The target is dihydrofolate reductase from Verrucomicrobiota.

Target sequence: MPRLIAIVAMSSNRVIGRDGTLPWHFPEDLKFFKRTTIGHPILMGRTTFESIGRPLPGRQNVVLSRTMEPREGITVIRDVSELAQVCPDAETVFVIGGAQVYAELLPKCGGLYLTWIEQAYEGDTFLPAFEHLFELKEVLEKTEALEFRYYEKK

Starting minibinder sequence: MEKFFRRLFSGFAFYLQMDEDPRLERLSDEEREEIAEAFRRFLEDFYEEARRAGGFDDEELRERAARLFEENFPEYADVLLRLFDRAFRAARR

Here is the predicted structure of the unmutated complex.
Amino acid sequence: MPRLIAIVAMSSNRVIGRDGTLPWHFPEDLKFFKRTTIGHPILMGRTTFESIGRPLPGRQNVVLSRTMEPREGITVIRDVSELAQVCPDAETVFVIGGAQVYAELLPKCGGLYLTWIEQAYEGDTFLPAFEHLFELKEVLEKTEALEFRYYEKK
Amino acid sequence: MEKFFRRLFSGFAFYLQMDEDPRLERLSDEEREEIAEAFRRFLEDFYEEARRAGGFDDEELRERAARLFEENFPEYADVLLRLFDRAFRAARR
Repeated sequence: MPRLIAIVAMSSNRVIGRDGTLPWHFPEDLKFFKRTTIGHPILMGRTTFESIGRPLPGRQNVVLSRTMEPREGITVIRDVSELAQVCPDAETVFVIGGAQVYAELLPKCGGLYLTWIEQAYEGDTFLPAFEHLFELKEVLEKTEALEFRYYEKK
Repeated sequence: MEKFFRRLFSGFAFYLQMDEDPRLERLSDEEREEIAEAFRRFLEDFYEEARRAGGFDDEELRERAARLFEENFPEYADVLLRLFDRAFRAARR
């Protein structure tokens, strides 16, 4: 079973999405996401995959869905227990959203990369409570707007 | 209408940063931001026109975006229009 690590950007008021997309434009966060996940499988819900619109390159794209049909360029699983079978060589799988997937899988994650955005945003999608599960281990980088944090499972 | 244009910009900016097309790998951070800002301003202007007109034609939006890319970023115009098309489809869902 590969280690699950969540990765997410969250505003000061816990927003992670608006209308199926990001309400902010922070290229440095997207660069961090790419640099951190490249070369590893990424695991997401159907809604997040549809928002992205295509498989992200350089990574095995795994979609957790009870109903989605198999499609070229992605791996569809019905239950997280299937990860060992579909990702046999992976040491780490990154959980990339959405809110329902975070709610289900954060308790099973060994770590969490959180980009904390120092500003409030309007949004309709929020990160589930995680602070009871994780302890801040390191602040990796801080910019004027962002703080890149790594949390480890308690 | 506003939701569509917000989604379109966000998708385009996401693909501009995340797409691994070799033609895009030559872009510097500064050039990527220049492209994103030009597209943001274009969409803001187009949205305002569409709001006042009570709607817009999808093909007109695409044609004007293509012109923006050809006139301002000719080396990348084809790939930027491909990113636009991708973001457009996602925003329409």

All structures are computed, and all outcomes come from scoring those predicted interfaces rather than from measurement.

Tyr15, in the binder's first helix, lies against target Ile52 and hydrogen-bonds to its backbone. What happens on mutating Tyr15 to Asn?

Result: The modelled interface improves, and this mutant becomes the current lead. Asn15 only grazes target Ile52, so the contacts do not explain the gain.

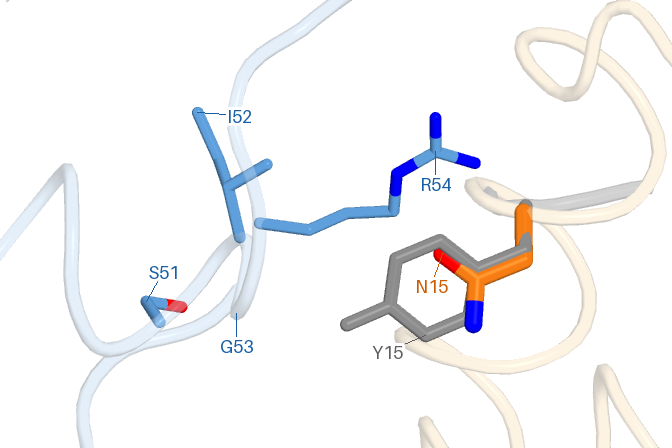
Tyr15 to Asn, with the old side chain in gray, the new one in orange, and target Ser51, Ile52, Gly53 and Arg54 in blue. The close-ups each come from a single predicted structure, whose polar contacts are dashed; some don't hold up in repeat predictions, and the text doesn't count them.

Binder Gln17, in the first helix, rests on target Leu30 and Lys31, while binder Glu20, in a loop, touches target Pro57. How does combining Gln17 to Phe with Glu20 to Asn fare?

Result: The double mutant is inferior by the score and is dropped. Phe17 meets target His25, Pro27 and Leu30 but not Lys31, and Asn20 stays on Pro57. Binder Arg93 also loses its hydrogen bond to the backbone of target Glu50. This mutant alone cannot show which mutation is responsible.

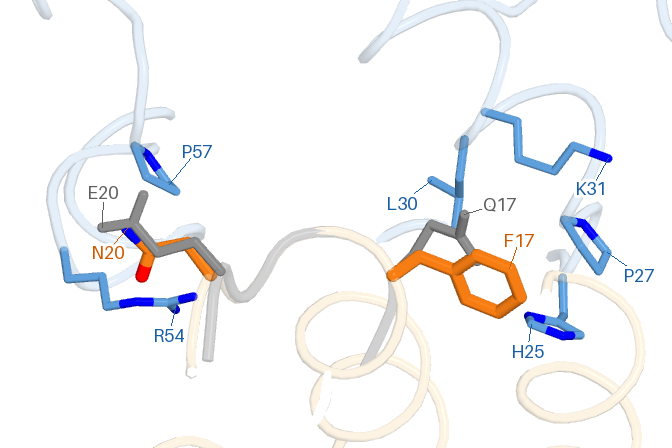
Gln17 to Phe and Glu20 to Asn, with target His25, Pro27, Leu30, Lys31 and Pro57.

In the first helix, binder Arg6 forms a salt bridge with target Asp19 and leans on the like-charged target Arg18. What does Arg6 to Val do?

Result: The modelled interface deteriorates, so Arg6 stays. Valine merely brushes target Thr21, and binder Arg7 loses its hydrogen bond to the backbone of target Asp19. These polar links probably outweigh any repulsion from Arg18.

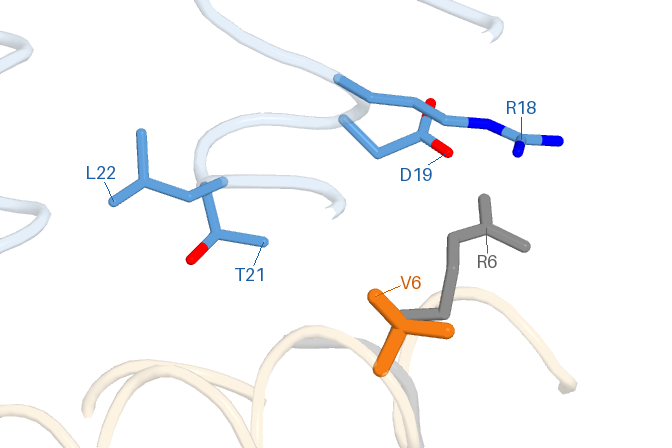
Arg6 to Val, beside target Arg18, Asp19, Thr21 and Leu22.

Phe14, in the binder's first helix, sits against a hydrophobic cluster of target Leu30, Ile52 and Leu56. What is the effect of Phe14 to Tyr?

Result: This mutant is far inferior by the score, and the current lead stands. Tyr14 keeps Leu30 and Leu56 but loses Ile52. The added hydroxyl likely fits poorly among these nonpolar side chains.

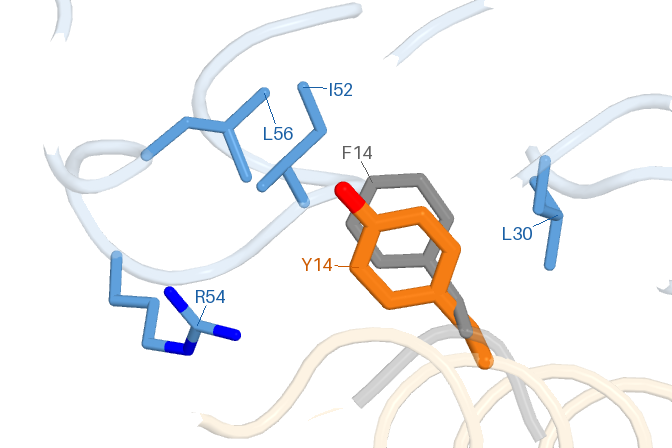
Phe14 to Tyr, with target Leu30, Ile52, Arg54 and Leu56.

Binder Phe9, also in the first helix, contacts target His25. Does Phe9 to Ile make a difference?

Result: The score is essentially unchanged, and the current lead keeps Phe9. Ile9 makes no consistent contact with the target, which suggests that the ring's contact with His25 contributes little.

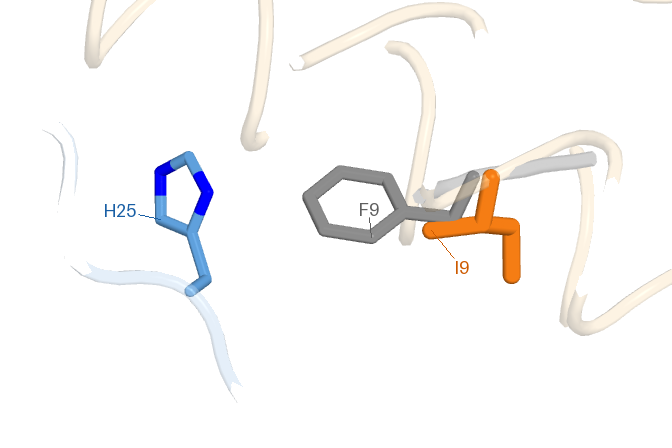
Phe9 to Ile, near target His25.

Binder Gln17 still touches Leu30 and Lys31 on a target helix. How does Gln17 to Phe fare on its own?

Result: By the score it is inferior, and it is not kept. The ring again reaches target His25, Pro27 and Leu30 while giving up Lys31. Losing that lysine contact, or the side chain's polar end, may cost more than the new packing returns.

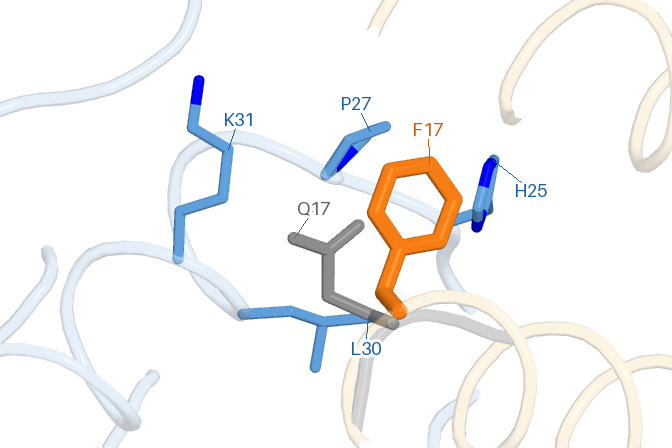
Gln17 to Phe, with target His25, Pro27, Leu30 and Lys31.

Asp29, in the binder's third helix, lies against target Lys31 and forms a salt bridge with it. What follows from Asp29 to Glu?

Result: The modelled interface deteriorates, and Asp29 is retained. Glutamate makes the same contacts, so they offer no explanation. Its longer, more flexible side chain may be harder to hold in place.

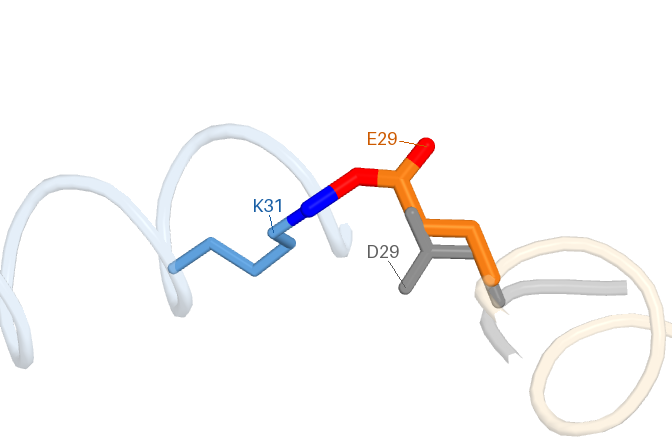
Asp29 to Glu, beside target Lys31.

Binder Arg7, in the first helix, hydrogen-bonds to the backbone of target Asp19 and touches both that residue and target Thr21. How does the design respond to Arg7 to Tyr?

Result: The modelled interface deteriorates sharply, and the mutant is discarded. Tyr7 keeps only Thr21. Farther along the helix, binder Gln17 leaves target Lys31, and binder Met18 leaves target Leu30. The arginine's hydrogen bond may therefore help position the whole helix.

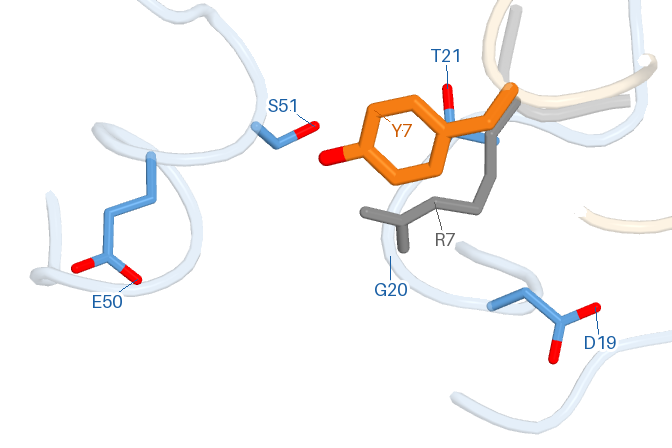
Arg7 to Tyr, with target Asp19, Gly20, Thr21, Glu50 and Ser51.

The ring of binder Phe14 spans target Leu30, Ile52 and Leu56. What happens with Phe14 to Ile, which substitutes a branched aliphatic side chain?

Result: Phe14 stays, because the mutant is inferior by the score. Ile14 reaches only Leu30, and the hydrogen bond from binder Arg93 to target Glu50 disappears. Hydrophobicity alone seems insufficient without the ring's reach.

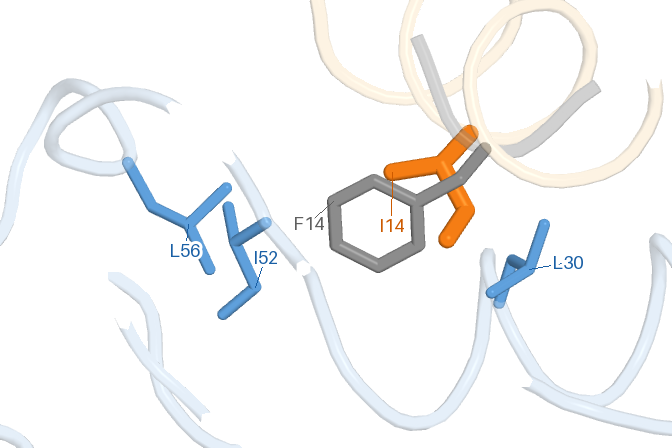
Phe14 to Ile, with target Leu30, Ile52 and Leu56.

Arg86, in the binder's fifth helix, rests against target Arg54, which carries the same charge. What does Arg86 to Leu do?

Result: This mutant is superior by the score and becomes the current lead. Leu86 still contacts Arg54, which now also hydrogen-bonds to binder Asn15, although binder Arg93 loses its bond to target Glu50. Leucine probably removes charge repulsion while preserving the packing.

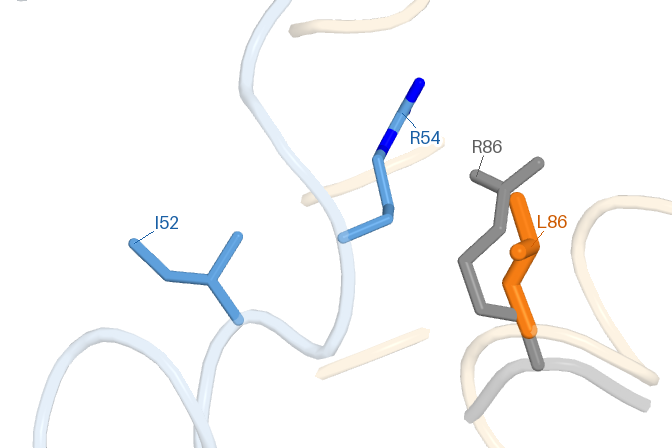
Arg86 to Leu, with target Ile52 and Arg54.

Binder Leu86 now lies on target Arg54. How does Leu86 to Ala compare?

Result: The modelled interface deteriorates, so leucine is kept. Alanine hardly reaches Arg54, and the hydrogen bond between that arginine and binder Asn15 is lost. The position appears to need some bulk as well as freedom from positive charge.

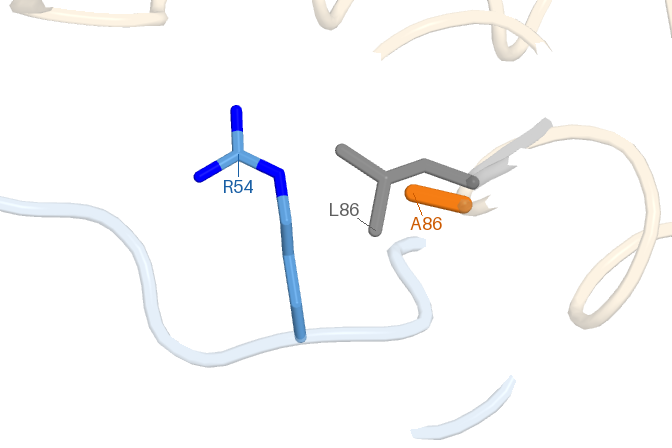
Leu86 to Ala, beside target Arg54.

In the current lead, binder Asn15 hydrogen-bonds to target Arg54. What happens when Asn15 to Tyr restores the starting residue?

Result: The reversion is inferior by the score, and Asn15 remains. Tyr15 regains its bond to the backbone of target Ile52, and binder Arg7 gains packing against target Asp19. However, the tyrosine touches Arg54 without hydrogen-bonding to it. That loss may matter, though asparagine is also favored in the first mutant, where the bond is absent.

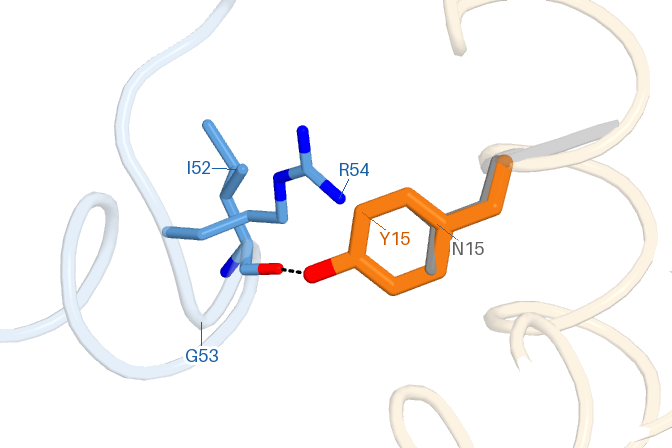
Asn15 to Tyr, with target Ile52, Gly53 and Arg54.

Binder Phe14 remains in contact with target Leu30, Ile52 and Leu56. What is the effect of Phe14 to His?

Result: By the score the mutant is far inferior, and it is set aside. The prediction cannot place the binder reliably, so no new contacts can be described. A smaller, more polar ring plausibly suits this hydrophobic patch poorly.

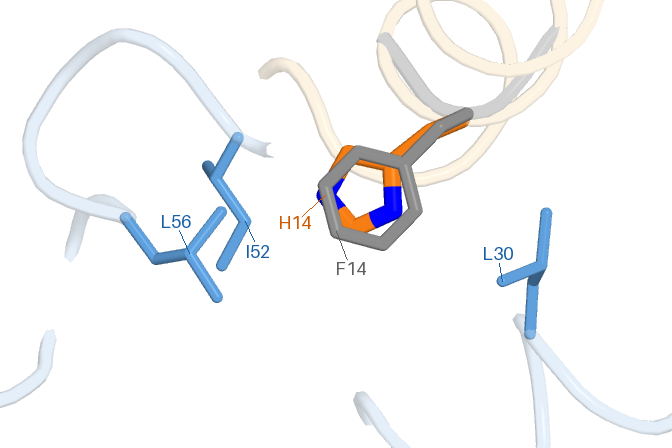
Phe14 to His, with target Leu30, Ile52 and Leu56.

Binder Arg6 pairs with target Asp19 while touching target Arg18. How does Arg6 to Tyr fare?

Result: The modelled interface deteriorates, leaving the current lead in place. Tyr6 lies along target Thr21, Leu22 and Pro23 and hydrogen-bonds to the backbones of Leu22 and Pro23. As with valine, though, the salt bridge goes, along with binder Arg7's bond to target Asp19. The new contacts apparently cannot replace them.

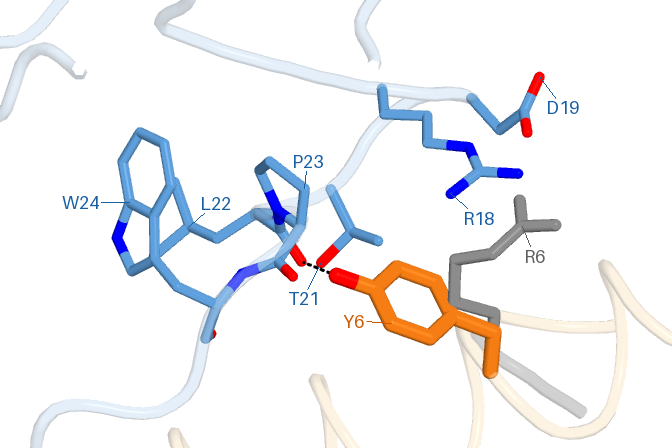
Arg6 to Tyr, with target Arg18, Asp19, Thr21, Leu22 and Pro23.

Binder Gln17 sits against target Leu30 and Lys31. What follows from Gln17 to Tyr?

Result: The modelled interface improves, making this mutant the current lead. Tyr17 keeps Leu30 and Lys31, adds target Pro27, and hydrogen-bonds through its own backbone to target Lys34. Unlike phenylalanine, it adds ring packing without giving up Lys31, which may explain their different outcomes.

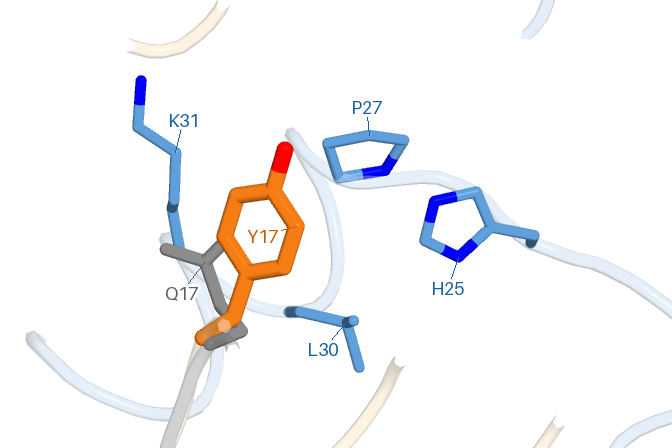
Gln17 to Tyr, with target His25, Pro27, Leu30 and Lys31.

The binder's loop residue Glu20 contacts target Pro57. What does Glu20 to Tyr do?

Result: It is inferior by the score and is not carried forward. Tyr20 covers target Pro57 and Gly58, but binder Tyr17 loses its bond to target Lys34, and binder Arg93 comes away from target Ser51. The bulky ring may shift the binder enough to disturb these contacts.

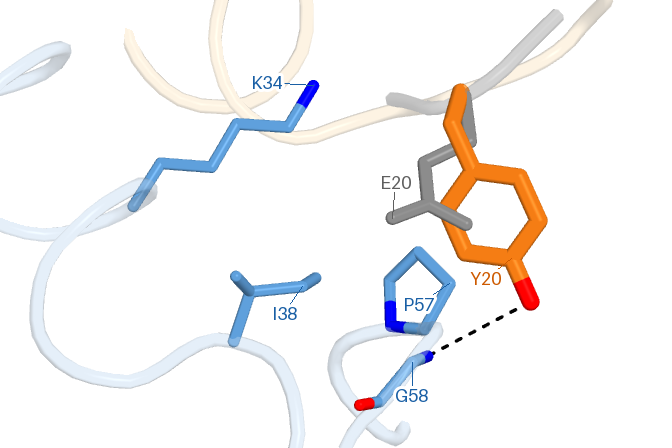
Glu20 to Tyr, with target Lys34, Ile38, Pro57 and Gly58.

Binder Glu20 touches target Pro57, and binder Ala36, in the third helix, just skims target His25. What happens when Glu20 to Asp is paired with Ala36 to Val?

Result: The pair is superior by the score, and both mutations enter the current lead. Asp20 keeps the Pro57 contact and the negative charge, while Val36 settles against His25. The shorter acid, the added packing or both could be responsible, since neither mutation is tested alone.

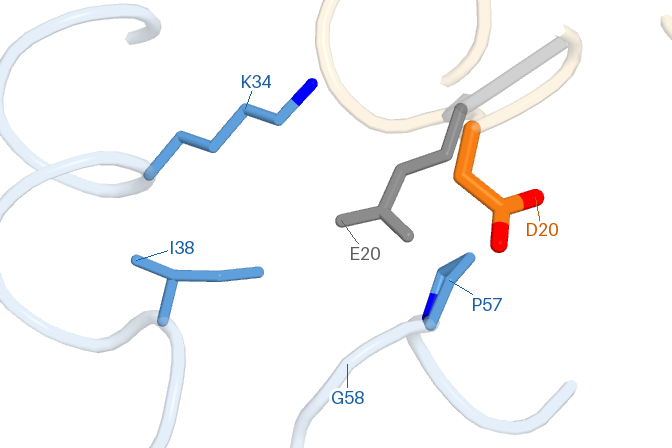
Glu20 to Asp, with target Lys34, Ile38, Pro57 and Gly58.

The best design overall carries Tyr15 to Asn, Gln17 to Tyr, Glu20 to Asp, Ala36 to Val and Arg86 to Leu. It is far superior to the starting design by the score, and its interface is predicted with confidence.

Final sequence: MEKFFRRLFSGFAFNLYMDDDPRLERLSDEEREEIVEAFRRFLEDFYEEARRAGGFDDEELRERAARLFEENFPEYADVLLRLFDLAFRAARR

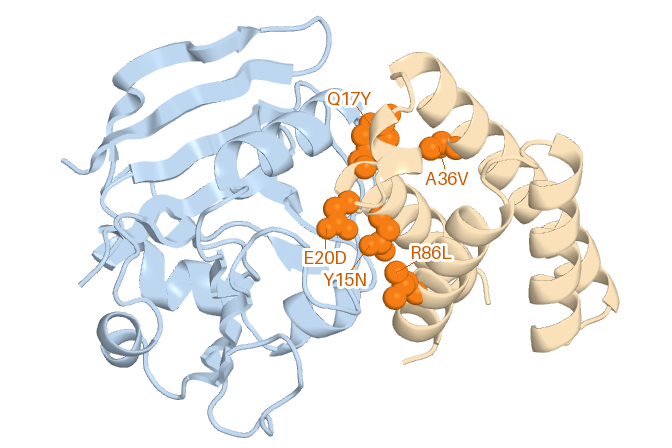
The final complex, with the target in pale blue, the binder in pale orange, and side chains that differ from the start as orange spheres.

For this target, the predictions favor a binder whose first helix carries most of the interface. They favor phenylalanine at binder position 14, spanning target Leu30, Ile52 and Leu56, and arginines at 6 and 7, holding target Asp19. Tyrosine suits position 17, against target Pro27, Leu30 and Lys31. Around target Arg54, the preference is for a small polar asparagine at 15 and a medium-sized nonpolar leucine at 86. Aspartate suits position 29, opposite target Lys31, while aspartate at 20 and valine at 36 are supported only as a pair.

The predictions argue against polar rings or a shorter hydrophobe at 14, trading away the arginines at 6 and 7, tyrosine at 15 or 20, phenylalanine at 17, a longer acid at 29, and either a positive charge or a very small side chain at 86.